The target is the death domain of human NF-κB p105 (UniProt P19838): QGDMKQLAEDVKLQLYKLLEIPDPDKNWATLAQKLGLGILNNAFRLSPAPSKTLMDNYEVSGGTVRELVEALRQMGYTEAIEVIQAAS

The starting nanobody, numbered sequentially along its chain, is: AVQLQASGGGFVQPGGSLRLSCAASGFTFSSYIMAWFRQAPGKEREFVSGVEGEGDYTYYADSVKGRFTISRDNSKNTVYLQMNSLRAEDTATYYCAAKPYEEYKRYYDYWGQGTQVTVSS

The predicted pose of the binder on its target:
């Protein structure tokens, strides 16, 4: 459960797709709130790649894979957790 | 039918200014995020700027931040892009695009035909 830079690009791309579905709970906006980045959600929404912008902000802020998995667990997002854990 | 009609492009010298307009019809304008993209010959289309439905929040690509200003007038169903301090690398076809505000997807649903901006000395 290391540094976000340890996740392969194809894992990150899978996560972006999983977070950009029309689901009220399993989306990048909810993840941002769980990661303490919810105040930036207006900026993420307007960016050309909301999930990537969120994840880049999280990584630059020193966010960890462990905290990401825990946030996804709090969202009940088992499929997203499995994508991360299969790559680790 | 949904239409997005971009206009205001033209030829301008470096350092100059242009104001682009995009008139929208066929959807509830205030419920949509509006954005500008651009594409130079031989390059991929890139995001320039976006504005949410009420105009309170905006976002800019780093390459245009501080030089371009996006705005919208919901009474006229129109989004604008004020482009100042233009540079040769701003030369491109500029497209307006729209997607619903509550969409978590990155892709835009509706696209205008584009307007050409040429910055050359």
């Amino acid at each position: 459960q290391g540094d976000m830079k340890q996740l392969a690009e194809d894992v990150k791309l899978q996560l972006y797709k999983l977070l950009e579905i029309p689901d009220p709970d399993k989306n990048w906006a909810t993840l941002a709130q769980k990661l303490g980045l919810g105040i930036l959600n207006n900026a993420f929404r307007l960016s050309p790649a909301p999930s990537k912008t969120l994840m880049d902000n999280y990584e630059v802020s020193g966010g960890t894979v462990r905290e990401l998995v825990e946030a996804l667990r709090q969202m009940g997002y088992t499929e997203a957790i499995e994508v991360i854990q299969a790559a680790s | 039918a949904v239409q997005l009609q971009a206009s205001g492009g033209g030829f301008v010298q470096p350092g100059g200014s242009l104001r682009l307009s995009c008139a929208a019809s066929g959807f509830t304008f205030s419920s949509y995020i509006m954005a500008w993209f651009r594409q130079a010959p031989g390059k991929e289309r890139e995001f320039v700027s976006g504005v949410e439905g009420e105009g309170d929040y905006t976002y800019y690509a780093d390459s245009v931040k501080g030089r371009f200003t996006i705005s919208r007038d919901n009474s006229k169903n129109t989004v604008y892009l004020q482009m100042n301090s233009l540079r040769a690398e701003d030369t491109a076809t500029y497209y307006c695009a729209a997607k619903p505000y509550e969409e978590y997807k990155r892709y835009y649903d509706y696209w205008g035909q584009g307007t050409q901006v040429t910055v050359s000395s």

All structures and binding effects described here are computed predictions, not measurements.

The first round makes E103S in the binder's CDR3 loop, where Glu103 only grazes the target's Arg45. Is this mutation likely to make the binder stickier toward the target?

No, binding is likely about the same. Ser103 grazes Arg45 just as lightly, which suggests that the glutamate's negative charge gains little from the nearby arginine. The starting design stays.

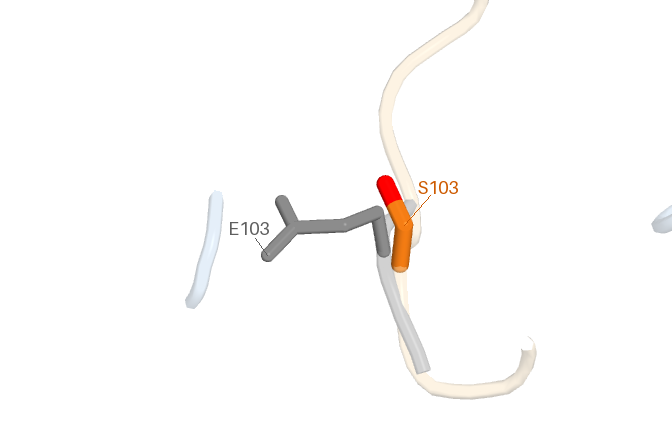
E103S, with the old side chain gray and the new one orange; target residues, blue in close-ups, are too distant to be drawn here. These views use one predicted model apiece and draw its polar contacts as dashes; the text follows the consensus of the predictions, so the two can differ.

Lys105, also in CDR3, makes faint contact with the target's Glu20. Does K105E affect how the binder binds?

It doesn't appear to in the prediction, so the mutation is set aside. Glu105 brushes Glu20 and Pro22. The binder's Arg106 gains a hydrogen bond to the backbone of the target's Pro48 and rests against Ala49, while its Tyr104 loses packing against Glu20. These shifts may offset one another.

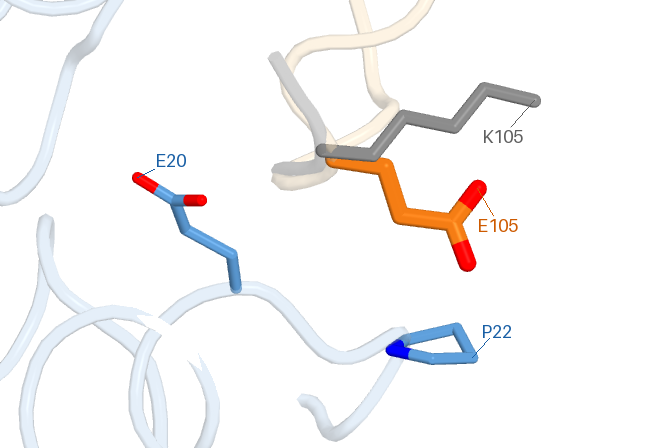
K105E beside the target's Glu20 and Pro22.

E103N puts a neutral amide in place of the binder's Glu103, at the fringe of the target's Arg45. Is the interaction likely to be reinforced?

No, it is likely left as is, and the starting design stands. Asn103 has no lasting contact with the target. The binder's Tyr104 trades Glu20 for Pro22, while its Arg106 settles against Glu20 and hydrogen-bonds to the Pro48 backbone. The loop seems to rearrange without a net benefit.

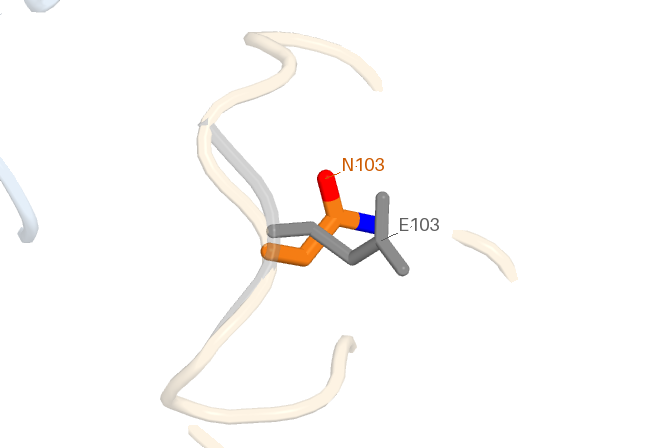
E103N, with no target residue near enough to be drawn.

E103T replaces that same glutamate, and its glancing contact with Arg45, with a small branched residue. Is binding worse or better?

Better, according to the prediction, and E103T is carried forward. Thr103 makes a backbone hydrogen bond to the target's Arg45, and the binder's Arg106 now lies against Ala49. Serine and asparagine give no such gain, so removing the charge or adding a hydroxyl seems insufficient. Threonine branches close to the main chain, which may steady the loop in a useful shape.

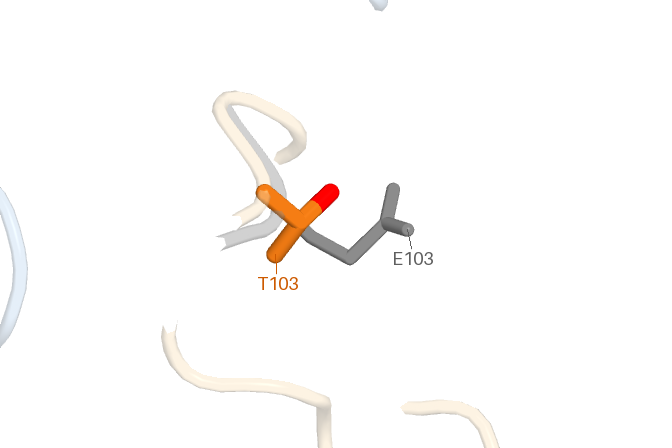
E103T, with no target residue within drawing distance.

In CDR2, the binder's Tyr57 rests against the target's Asn42. Is Y57R likely to make the binder stickier?

No, likely far less sticky, so Tyr57 stays. The mutant cannot be placed reliably on the target, leaving no trustworthy contacts to explain the loss. One possibility is that a long, positively charged side chain is unwelcome on a surface that already carries Arg45.

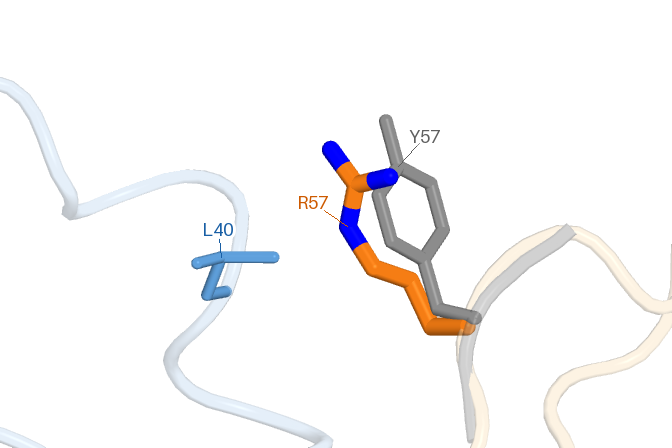
Y57R, with the old binder laid onto the new pose and the target's Leu40 drawn.

K105M swaps the binder's Lys105, which lightly touches the target's Glu20, for a long uncharged side chain. Does it affect binding?

It seems to: predicted binding weakens slightly, and the mutation is dropped. Met105 skims the target's Glu20, Ile21 and Pro22. The binder's Arg106 gains a salt bridge to Glu20, but Tyr104 no longer packs against that residue. The lost packing, or a greasy side chain left poorly buried, may outweigh the new charge pair.

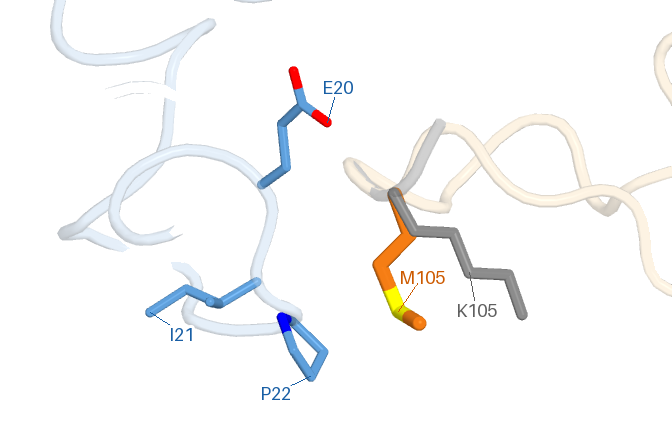
K105M with the target's Glu20, Ile21 and Pro22.

Glu102 in CDR3 has no persistent contact with the target. Is the interaction likely to be reinforced by E102W?

No, it is likely undermined a little, and Glu102 is kept. Trp102 only just reaches the target's Arg45. A large ring usually helps when it has a surface to bury itself against, and this one appears to find very little.

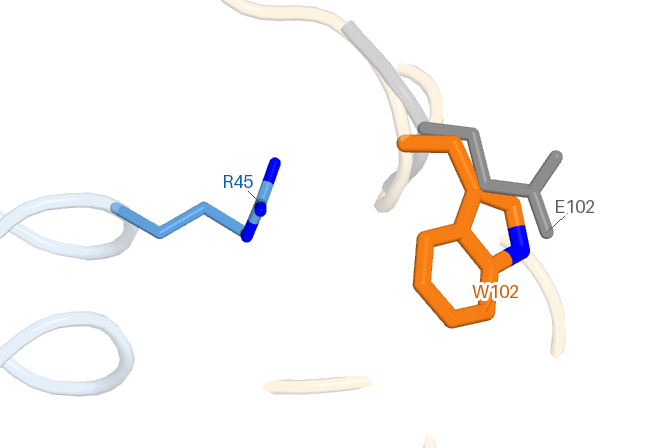
E102W near the target's Arg45.

K105N puts a shorter, neutral polar residue where the binder's Lys105 brushes the target's Glu20. Is binding worse or better?

It is predicted to be better, so K105N joins E103T in the best design so far. Asn105 still only brushes Glu20, but the binder's Arg106 forms a salt bridge with that glutamate. Methionine allows this bridge too, but with asparagine Tyr104 also keeps its packing on Glu20. The benefit may come from having both contacts at once.

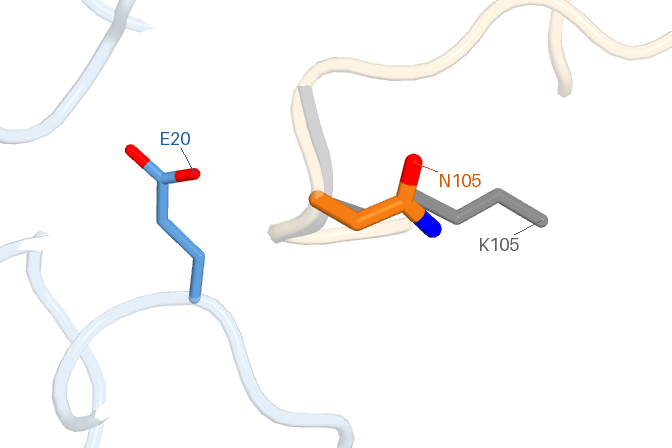
K105N beside the target's Glu20.

This round pairs V51W in CDR2 with R106L in CDR3. Val51 has marginal contact with the target's Leu46, while Arg106 forms the salt bridge to Glu20 and leans on Ala49. Is the pair likely to make the binder stickier?

No, likely much less sticky, and neither mutation is kept. No dependable bound arrangement emerges. Leucine cannot form a salt bridge, and tryptophan may be too bulky for position 51, but the two effects cannot be separated.

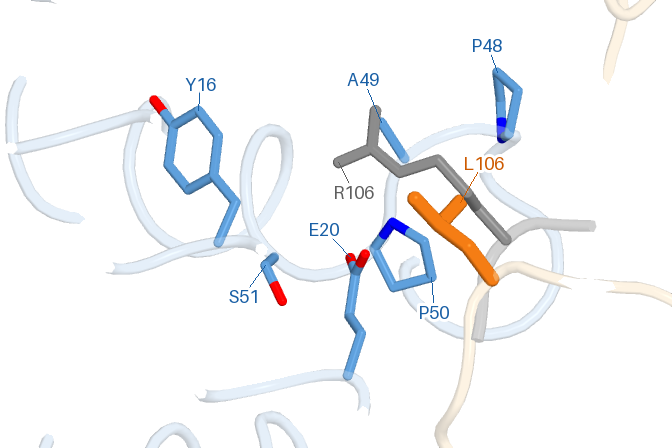
R106L among the target's Tyr16, Glu20, Pro48, Ala49, Pro50 and Ser51.

The binder's Gly50, in CDR2, scarcely meets the target's Leu46, and its Arg106 still engages Glu20 and Ala49. Do G50F and R106H together affect binding?

They seem to: predicted binding weakens greatly, and both are discarded. The modelled placement is too uncertain to read contacts from. Histidine is shorter than arginine and mostly uncharged, while phenylalanine could crowd the space beside Leu46. Either mutation, or both, could be responsible.

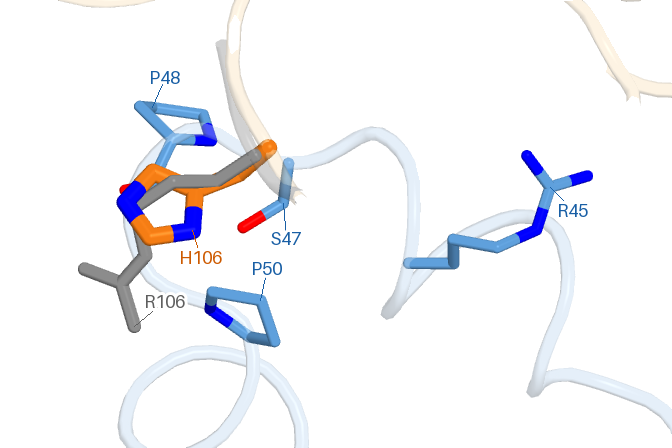
R106H, with the old binder laid onto the new pose and the target's Arg45, Ser47, Pro48 and Pro50 drawn.

G50S and E52S both alter CDR2 near the target's Leu46, which Gly50 grazes and Glu52 presses against. Is the interaction likely to be reinforced?

Yes, likely reinforced, and both mutations enter the best design so far. Ser50 hydrogen-bonds to the backbone of Leu46, and Ser52 keeps the packing against that residue. The binder's Tyr57 gains a hydrogen bond to Asn42, although its Tyr59 loses packing on Ala43. Small polar side chains may let the loop fit this patch more closely, but neither serine can be credited alone.

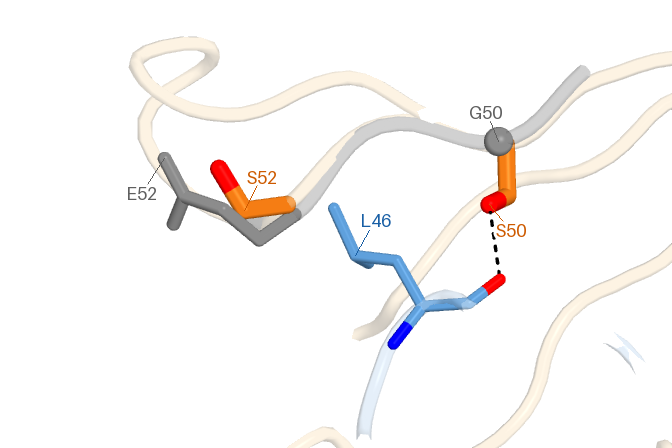
G50S and E52S around the target's Leu46.

S50V replaces the binder's Ser50, the hydrogen-bond partner of the target's Leu46 backbone. Is binding worse or better?

Far worse, as modelled, so Ser50 remains. Val50 sits against Leu46 but has no hydroxyl to make the bond. The binder's Tyr57 also loses its hydrogen bond to Asn42, and Tyr59 comes away from Leu46 and Ser47. A new hydrogen bond from the binder's Tyr101 to Arg45 does not make up for this. Valine's branched bulk probably disturbs a tight fit.

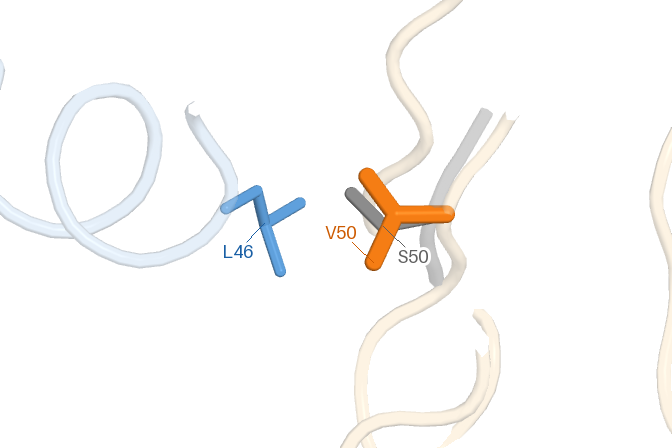
S50V next to the target's Leu46.

The binder's Tyr57 now both packs against and hydrogen-bonds to the target's Asn42. Is Y57E likely to make the binder stickier?

No, binding is likely little changed, and tyrosine is retained. Glu57 makes both kinds of contact with Asn42, while the binder's Tyr59 and Arg106 add packing on Ala43 and Glu20, respectively. The aromatic ring therefore looks dispensable in this design, which hints that arginine's earlier problem lies in its own charge or shape.

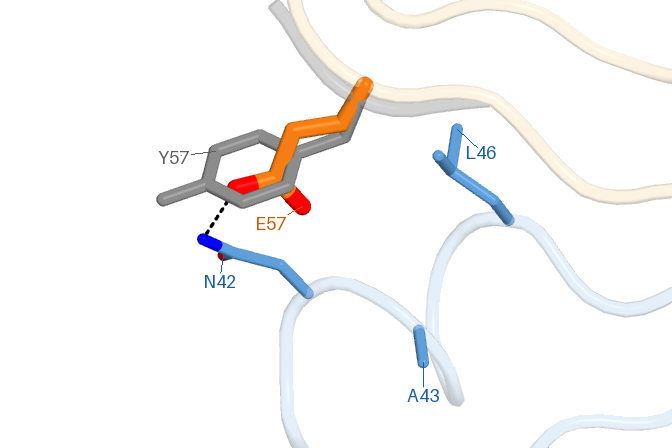
Y57E with the target's Asn42, Ala43 and Leu46.

Thr103 in CDR3 makes a backbone hydrogen bond to the target's Arg45. Does T103W affect binding?

It seems to: computed binding weakens, and Thr103 stays. Trp103 preserves the backbone bond, but other binder residues lose their hold. Ile33 no longer packs against Arg45, Tyr101 loses a hydrogen bond to Asn42, and Tyr104 lifts off Ala29. The large ring probably shifts how the loop sits on the target.

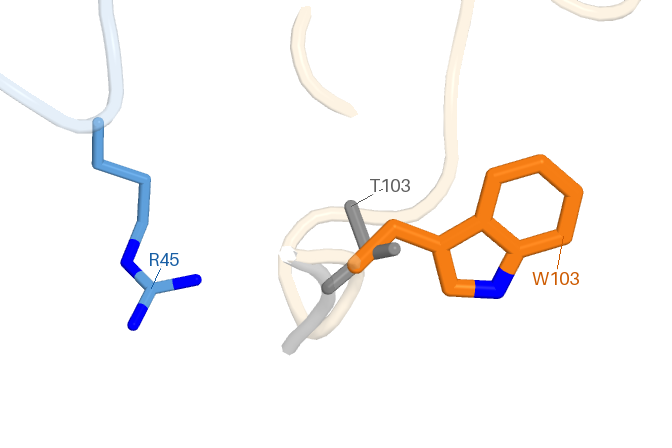
T103W beside the target's Arg45.

The best design overall carries G50S, E52S, E103T and K105N. It is predicted to bind far better than the start, with a confidently modelled interface. Its sequence is: AVQLQASGGGFVQPGGSLRLSCAASGFTFSSYIMAWFRQAPGKEREFVSSVSGEGDYTYYADSVKGRFTISRDNSKNTVYLQMNSLRAEDTATYYCAAKPYETYNRYYDYWGQGTQVTVSS

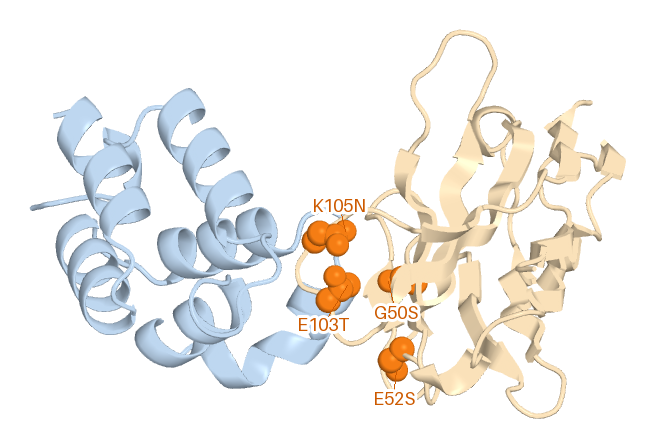
The whole final complex, with the target pale blue, the binder pale orange and side chains that differ from the start as orange spheres.

The predictions favor a binder that holds the target's stretch from Asn42 to Pro48 through close packing and hydrogen bonds. The binder's hydrophobic Ile33 covers Arg45 and Leu46, its framework Phe47 meets Pro48, and its Tyr59 lies along Leu46, Ser47 and Pro48. Its Tyr101 bonds to Asn42 and Arg45. Small polar residues suit binder positions 50 and 52 as a pair, with a hydroxyl at 50 reaching the Leu46 backbone. Position 57 accepts tyrosine or glutamate as a partner for Asn42, and threonine is the best residue tried at 103.

On the neighbouring patch, the predictions favor keeping the binder's aromatic Tyr104 against Glu20, Asn27, Trp28 and Ala29, with its positive Arg106 paired to Glu20 and resting on Ala49. Asparagine at 105 appears to support both while hardly touching the target itself. The substitutions to avoid in the binder are valine at 50, arginine at 57 and tryptophan at 103, along with the pairs that add bulk at 50 or 51 while removing Arg106. Tryptophan at 102 and methionine at 105 carry smaller predicted costs.